Substitutions in an antibody Fv against a helix-turn-helix protein

The target is a helix-turn-helix type 11 domain-containing protein from Planctomycetia, possibly a single domain of it. Its site spans a helical face and the neighboring strands.

Target sequence: MRYERSLAVAGRLESLLELVRAGGYSTPAIAAKLEVCDQTVYRDILFLKQRGYKIRSRKHSSGWAYELLDEPGTGTETKGAVRT

Starting Fv: VH: DVQLQESGPSLVKPSQTLSLTCSVTGDSITSDLWSWIRKFPGNRLEYMGYVYTNGSAEYNPSLKSRISITRDTSKNQYYLDLNSVTTEDTATYYCANYELDYWGQGTLVTVSA VL: DIVLTQSPATLSVTPGNSVSLSCRASQSIDKLLHWYQQKSHESPRLLIKYADTLESGIPSRFRGRGRGTRFRLSINSVETEDFGMYFCQQGIPDFKTFGGGTKLEIK

Predicted complex (target, then binder):
């Protein structure tokens, strides 16, 4: 029960993070895809930011969409591998 | 119980750097994001920027060339530096957490020759 | 940029009467709109989060409503302690902005 809810939340956060990485998704669009209310999306974004995910809102024609700029620990490893 | 307190000079001369300290007690500054806000004469509030748990900061575009927000986790403090001030930077400066539910008492900084 | 426009700029009311304050956003912010009270010589105090969720310890005479671009703060039966400035604030991740404020004063 509590563990199962924690697994469901972890799964939702992972799915949210994939949408933020892809970019171009607004709060309502993420809420619809994840079948949660907009307030849940706002709280999840705050939680990710508190865990070190650098997320900003970017203006586009239908409103604001999220953009992932950096990740805790993993972003430096990937970005530290210079290819170009 | 989270508490924030601003400290720094109350008078700064034009062209100088305005430097303020926010001391946080009751929580570690590594557990949240932390903000600076200012209120101008005439009651207009401006959100200035915030710092992430890893020390990187985001700034209001209107201030981007002049502002720096930094921290010292060993002192549980974070800082505001605003360069090249003018009299239009005269305001009450507040520190607050990211969600703006905990605020410092505010400190008036006057920019005057 | 999301601009929040508050009206009226000043609202005069006799204690015991009810009032409603307006905040309009230049773009939809869904329900990510918060209300603050600031009395003279005090820091802002959070009253309402997410358009309509009353903060703990805030009297039930305060009520928020709205979604999208139109928001209102209502104070039923204004008390003398309620006079001061009221600000709306949008909480879209990245940069927060505030409305210009409404001054609530005694009539």
């Amino acid at each position: 029960m509590r563990y199962e809810r924690s697994l469901a939340v972890a799964g939702r956060l992972e799915s949210l993070l994939e949408l933020v990485r892809a970019g171009g998704y607004s709060t309502p669009a993420i809420a619809a895809k994840l079948e949660v209310c907009d307030q849940t999306v706002y709280r999840d974004i705050l939680f990710l930011k508190q865990r070190g995910y650098k997320i900003r809102s970017r203006k586009h024609s239908s409103g604001w969409a999220y953009e992932l700029l950096d990740e805790p620990g993993t972003g430096t490893e990937t970005k530290g591998a210079v290819r170009t | 119980d989270v508490q924030l307190q601003e400290s720094g000079p109350s008078l700064v001369k034009p062209s100088q750097t305005l430097s303020l300290t926010c001391s946080v007690t009751g929580d570690s500054i590594t557990s949240d994001l932390w903000s600076w806000i200012r209120k101008f004469p005439g009651n207009r509030l401006e959100y200035m920027g915030y710092v992430y748990t890893n020390g990187s900061a985001e700034y209001n575009p209107s201030l981007k060339s002049r502002i720096s927000i930094t921290r010292d986790t060993s002192k549980n403090q974070y800082y505001l530096d605003l360069n090249s001030v003018t009299t239009e930077d005269t305001a009450t400066y507040y520190c607050a957490n990211y969600e703006l539910d905990y605020w410092g008492q505010g400190t008036l900084v006057t920019v005057s020759a | 940029d999301i601009v929040l426009t508050q009206s009226p700029a000043t609202l005069s009311v006799t204690p015991g009467n009810s009032v409603s304050l307006s905040c309009r956003a230049s773009q939809s912010i869904d329900k990510l709109l918060h209300w603050y009270q600031q009395k003279s010589h005090e820091s802002p105090r959070l009253l309402i989060k997410y358009a309509d969720t009353l903060e703990s310890g805030i009297p039930s005479r305060f009520r928020g409503r709205g979604r999208g671009t139109r928001f209102r703060l209502s104070i039923n039966s204004v008390e003398t302690e309620d006079f001061g400035m009221y600000f709306c604030q949008q909480g879209i991740p990245d940069f927060k902005t505030f409305g210009g404020g409404t001054k609530l004063e005694i009539k």

Binder residues are labeled VH or VL and numbered sequentially along each chain; unlabeled residues are the target's. At the start, VH sits over Leu46, Lys49, Gln50 and Lys54, while VL reaches Gln39, Tyr42, Arg56, Ser57 and Trp64. All structures and binding outcomes here are computer predictions, not measurements. Each step modifies, and is compared with, the incumbent, the best design so far.

The first step changes VH aspartate 32 to lysine, VH tyrosine 50 to methionine and VH serine 56 to histidine, and is computed to be strongly unfavorable. No reliable pose emerges. VH Asp32 and VH Tyr50 hydrogen-bond to Gln50 and Lys49 in the incumbent; removing the tyrosine hydroxyl and adding positive charge near a lysine-rich patch may both hurt.

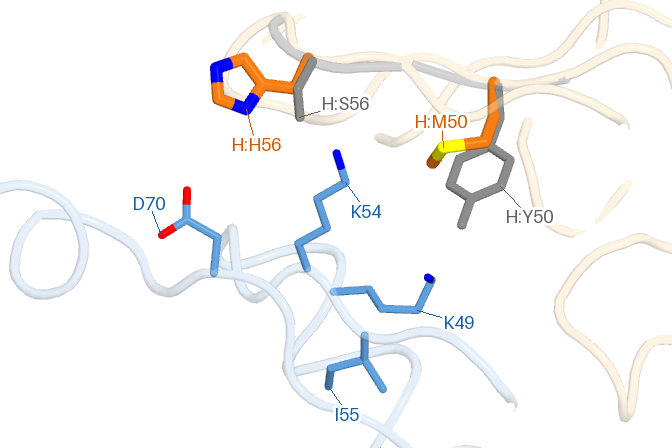
VH serine 56 to histidine and VH tyrosine 50 to methionine, overlaid on the earlier pose by Lys49 and Lys54, with old side chains gray, new ones orange and target residues blue. The close-ups each come from a single predicted structure, whose polar contacts are dashed; a bond that most other predictions lack is treated as absent in the text.

With VH tyrosine 52 to lysine, VH serine 56 to alanine and VL isoleucine 29 to tryptophan, the Fv is predicted to bind far more weakly. Its placement is uncertain. VH Tyr52 packs against Lys49 and Lys54 and hydrogen-bonds to Lys49 and the Ile55 backbone, so a lysine here plausibly meets repulsion. The other two original residues only graze the target.

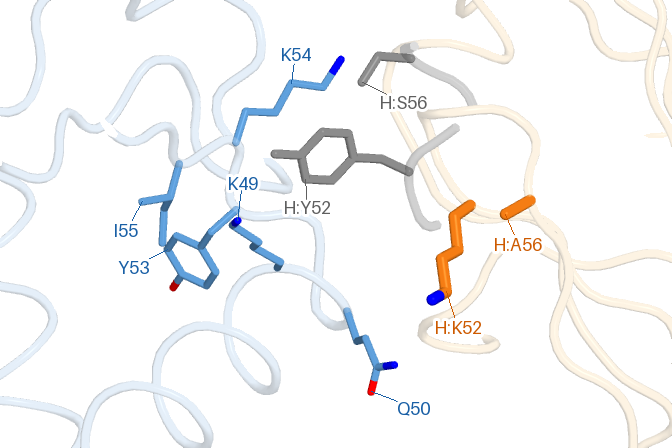
VH tyrosine 52 to lysine and VH serine 56 to alanine, near Lys49, Lys54 and Ile55.

Combining VH threonine 53 to glutamine, VH tyrosine 98 to glutamine and VL isoleucine 92 to leucine is predicted to be deleterious. VH Gln53 trades packing on Gln50 for a hydrogen bond to its backbone. VH Gln98 only brushes Leu46 and Lys49, where the ring packed, and VL Leu92 gives up Trp64. VH Tyr52 also loses its bond to Lys49. The new hydrogen bond apparently cannot repay these losses.

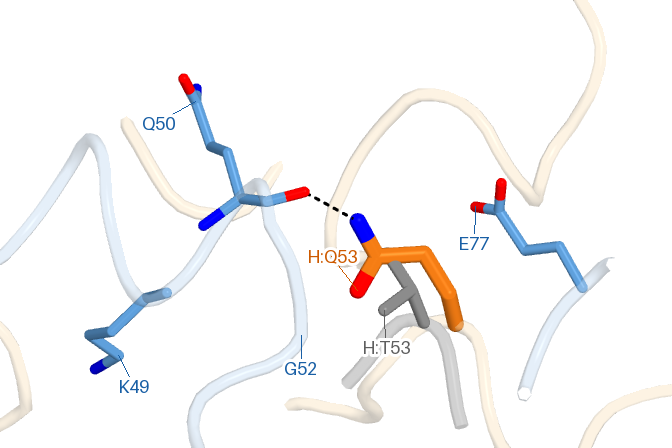
VH threonine 53 to glutamine near Lys49 and Gln50, with the old binder overlaid on the new pose.

VH glutamate 99 to glutamine is predicted to be neutral. Both side chains pack on Leu46, suggesting that the charge matters little. VL Gln27 loses its hydrogen bond to Trp64, and the incumbent stays.

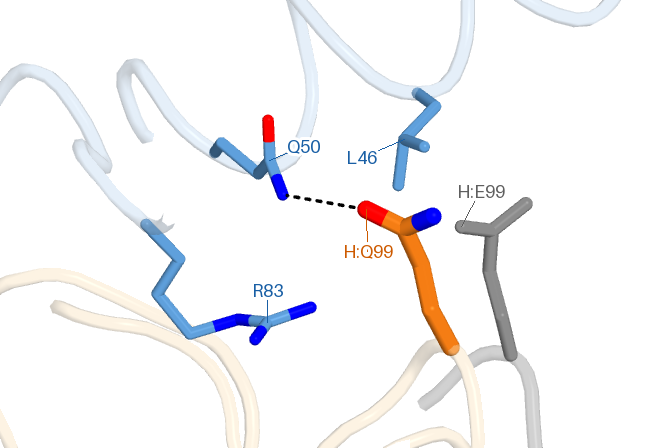
VH glutamate 99 to glutamine, with Leu46, Gln50 and Arg83.

Next come VH tyrosine 52 to valine, VH tyrosine 98 to glutamate and VL lysine 31 to isoleucine, together computed to be highly unfavorable. The model finds no dependable pose. Two rings that cover Leu46, Lys49 and Lys54 disappear at once, along with a lysine that scarcely reaches Tyr42, so individual effects are hidden.

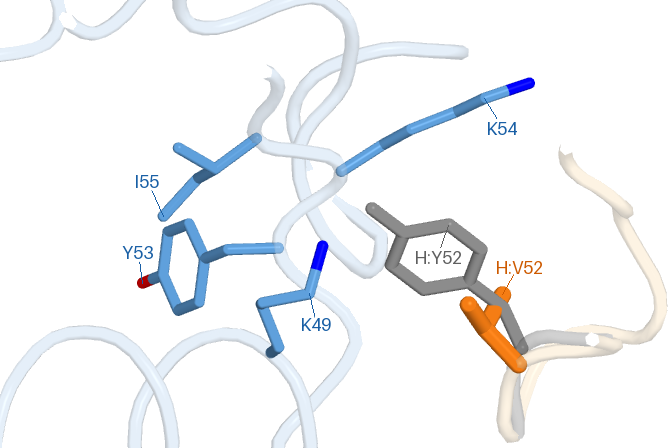
VH tyrosine 52 to valine, overlaid on the earlier pose by Lys49, Lys54 and Ile55.

A variant carrying VH leucine 33 to asparagine, VH tyrosine 52 to phenylalanine and VL isoleucine 92 to asparagine is predicted to bind much more weakly. It too lacks a trustworthy pose. Polar amides replace the hydrophobic side chains that rest on Lys49, Gln50 and Trp64, and phenylalanine keeps the ring but not its hydroxyl. Any of these could contribute.

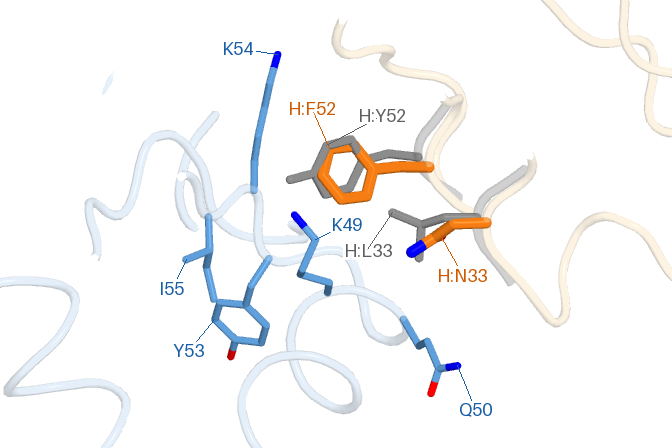
VH tyrosine 52 to phenylalanine and VH leucine 33 to asparagine, overlaid on the earlier pose by Lys49, Gln50 and Lys54.

VH glutamate 99 to tyrosine, VL tyrosine 50 to serine and VL aspartate 94 to glutamine are jointly predicted to be severely deleterious. The complex is not modeled with confidence. Serine is probably too small to cover Gln39 and Tyr42 as VL Tyr50 does, but the step also adds bulk by Leu46 and removes an acid beside Arg56.

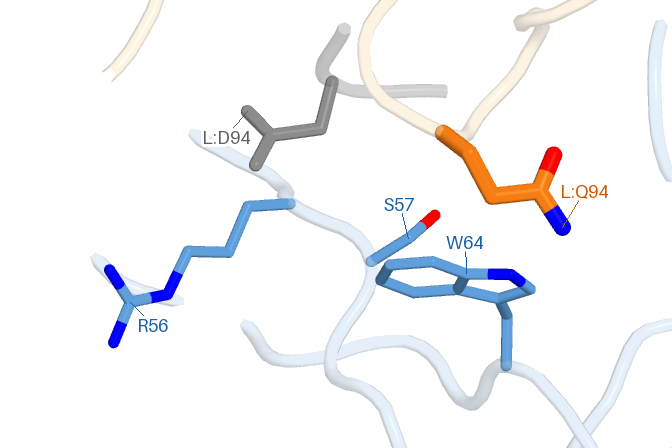
VL aspartate 94 to glutamine, overlaid on the earlier pose by Arg56 and Ser57.

Changing VH leucine 33 to threonine, VH tyrosine 52 to glutamate and VL tyrosine 50 to methionine is computed to be very unfavorable. No pose is convincing. Glutamate might seem to suit Lys49 and Lys54, yet lysines also offer long hydrocarbon stems, which VH Leu33 and VH Tyr52 cover between them. Losing that packing and the VL ring may outweigh any attraction.

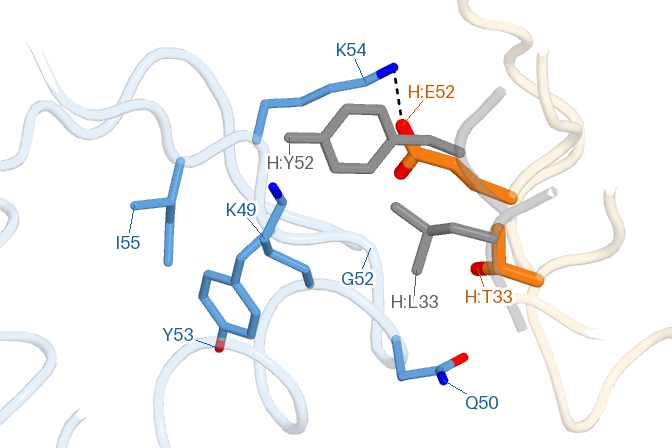
VH tyrosine 52 to glutamate and VH leucine 33 to threonine, near Lys49, Gln50 and Lys54.

VL lysine 31 to isoleucine, on its own, is predicted to bind far more tightly and becomes the incumbent. Where lysine grazed Tyr42, isoleucine packs on Asp38, Gln39 and Tyr42, probably because a compact hydrophobic group fits this helical surface better than a flexible, charged one. The pose shifts: VH Tyr98 replaces VH Tyr50 and VH Tyr52 in hydrogen-bonding to Lys49, VL Gln27 bonds to Lys59, and VL Asp30 packs on Tyr42. The earlier setback with this substitution therefore likely came from its VH companions.

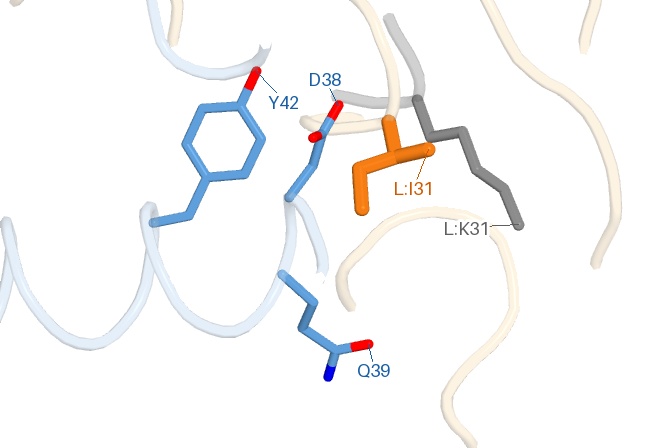
VL lysine 31 to isoleucine, with Asp38, Gln39 and Tyr42.

On this background, VH glutamate 99 to leucine, VL threonine 53 to glutamine and VL aspartate 94 to tyrosine are predicted to be strongly deleterious. No clear pose results. In the incumbent, VL Asp94 forms a salt bridge with Lys49, packs on Arg56 and bonds to the Ser57 backbone. Tyrosine cannot supply that charge, though disturbing VL Thr53's hydrogen bond to Gln39 or the VH contact with Leu46 may also count.

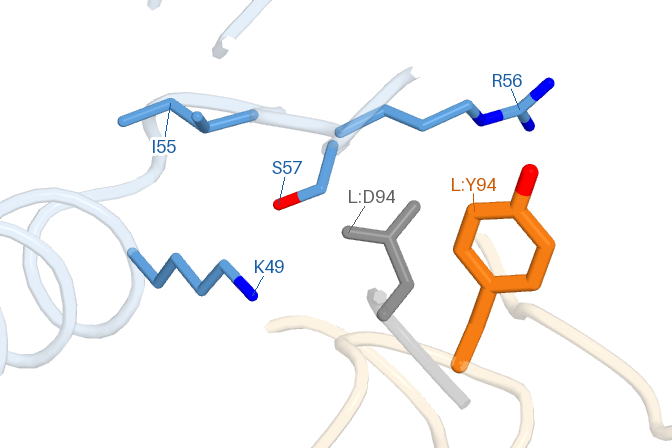
VL aspartate 94 to tyrosine, overlaid on the earlier pose by Lys49, Arg56 and Ser57.

VL aspartate 30 to arginine is computed to be sharply unfavorable. The aspartate sits near the like-charged Asp38, and arginine turns that into a salt bridge while packing on Pro28. However, it abandons both the hydrogen bond to Tyr42 and the packing there. Engaging Tyr42 seems to be worth more than matching the nearby charge.

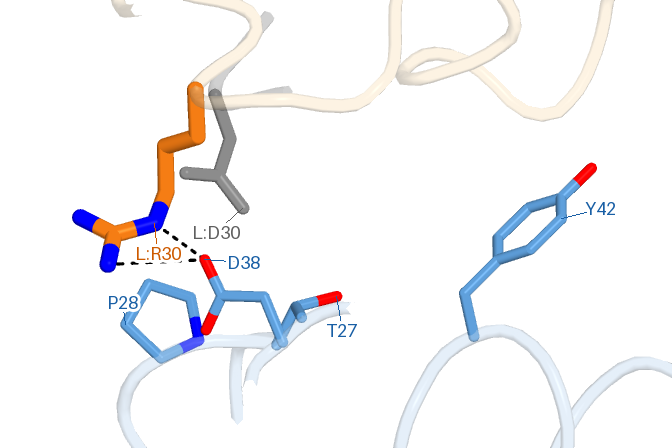
VL aspartate 30 to arginine, with Pro28, Asp38 and Tyr42.

After VL leucine 32 to phenylalanine, VL glycine 91 to serine and VL proline 93 to glycine, the Fv is predicted to bind more weakly. VL Phe32 extends its packing from Tyr42 to Thr27 and Asp38, and VL Ser91 gains a hydrogen bond to Tyr42. Meanwhile VL Asp30 loses Tyr42, VL Ile31 loses Asp38, and VL Gly93 hardly meets Trp64, on which proline packed. The new contacts may simply displace better ones.

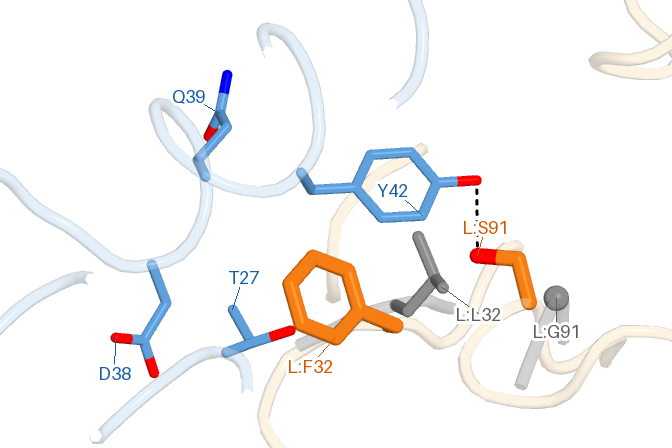
VL leucine 32 to phenylalanine and VL glycine 91 to serine, with Thr27, Asp38 and Tyr42.

The combination of VH leucine 33 to arginine, VH tyrosine 52 to phenylalanine and VL proline 93 to phenylalanine is predicted to be markedly deleterious. The binding geometry is unresolved. Arginine brings positive charge toward Lys49, VH Phe52 has no hydroxyl for the Ile55 backbone, and a bulky ring replaces the rigid proline against Trp64. Their effects cannot be separated.

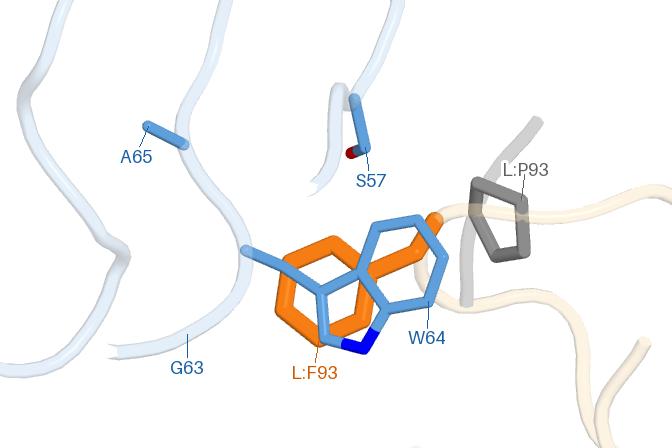
VL proline 93 to phenylalanine, overlaid on the earlier pose by Ser57 and Trp64.

VH tyrosine 52 to tryptophan, VL aspartate 30 to glutamate and VL leucine 32 to alanine are together predicted to be beneficial, and all three enter the incumbent. VH Trp52 drops the bond to Ile55 but packs on Lys49 as well as Lys54. VL Glu30 keeps its hold on Tyr42, reaches Pro28 and no longer crowds Asp38, while VL Ala32 still packs on Tyr42. VL Gln27 and VL Ser28 gain contacts with Trp64, though VL Asp94 loses its bond to Ser57. Broader packing and less repulsion are plausible causes, but no single substitution can be credited.

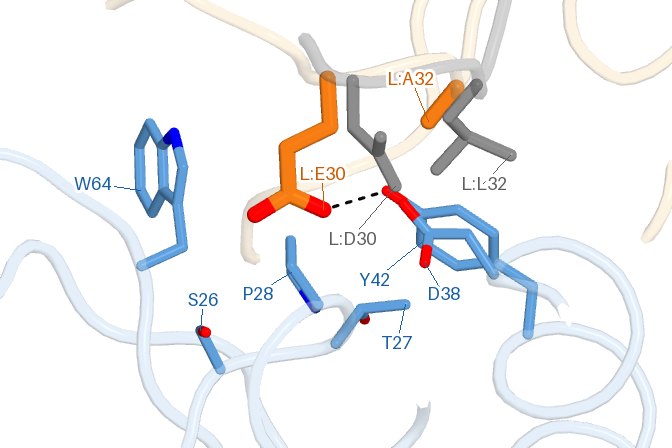
VL aspartate 30 to glutamate and VL leucine 32 to alanine, with Pro28, Asp38 and Tyr42.

VL proline 93 to aspartate leaves predicted binding essentially unchanged, so the incumbent stays. Aspartate still packs on Trp64, suggesting that proline is not essential. VL Gln27 and VL Glu30 lose packing, and VL Ile92 a backbone bond to Ser57; the contacts do not explain why this costs so little.

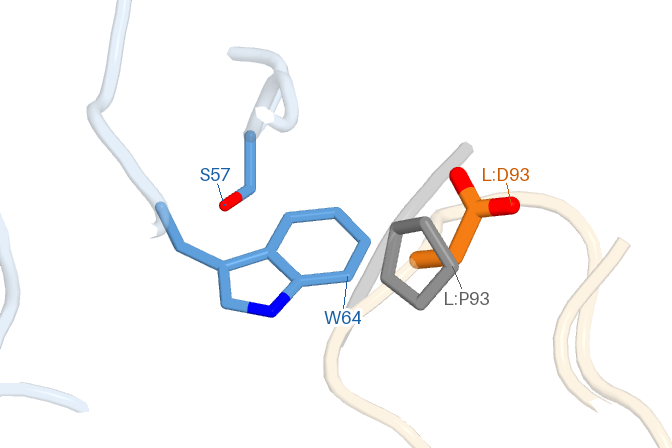
VL proline 93 to aspartate, with Ser57 and Trp64.

The best design carries VH Trp52, VL Glu30, VL Ile31 and VL Ala32. It has a confidently modeled interface and is predicted to bind far more tightly than the starting Fv.

Its sequences: VH: DVQLQESGPSLVKPSQTLSLTCSVTGDSITSDLWSWIRKFPGNRLEYMGYVWTNGSAEYNPSLKSRISITRDTSKNQYYLDLNSVTTEDTATYYCANYELDYWGQGTLVTVSA VL: DIVLTQSPATLSVTPGNSVSLSCRASQSIEIALHWYQQKSHESPRLLIKYADTLESGIPSRFRGRGRGTRFRLSINSVETEDFGMYFCQQGIPDFKTFGGGTKLEIK

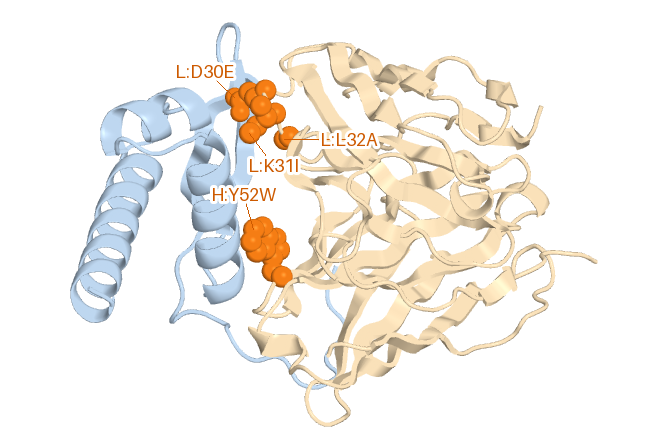
The whole final complex, with the target pale blue, the binder pale orange and side chains that differ from the start as orange spheres.

Against this target, the predictions favor close packing around Tyr42. The clearest evidence supports a hydrophobic isoleucine at VL 31, beside an acid at VL 30 that hydrogen-bonds to the tyrosine; alanine suffices at VL 32. Evidence elsewhere comes mostly from combined substitutions. It favors tryptophan or tyrosine at VH 52, tyrosine at VH 98 and leucine at VH 33 over the Leu46 to Lys54 patch, tyrosine at VL 50 over Gln39, and aspartate at VL 94 by Arg56. Trp64 is best kept covered by VL Ile92 and a modest side chain at VL 93, while VH 99 tolerates losing its charge. The predictions argue against stripping aromatic packing, placing positive charges by the target's lysines, and giving up the VL 30 bond to Tyr42 for a salt bridge with Asp38.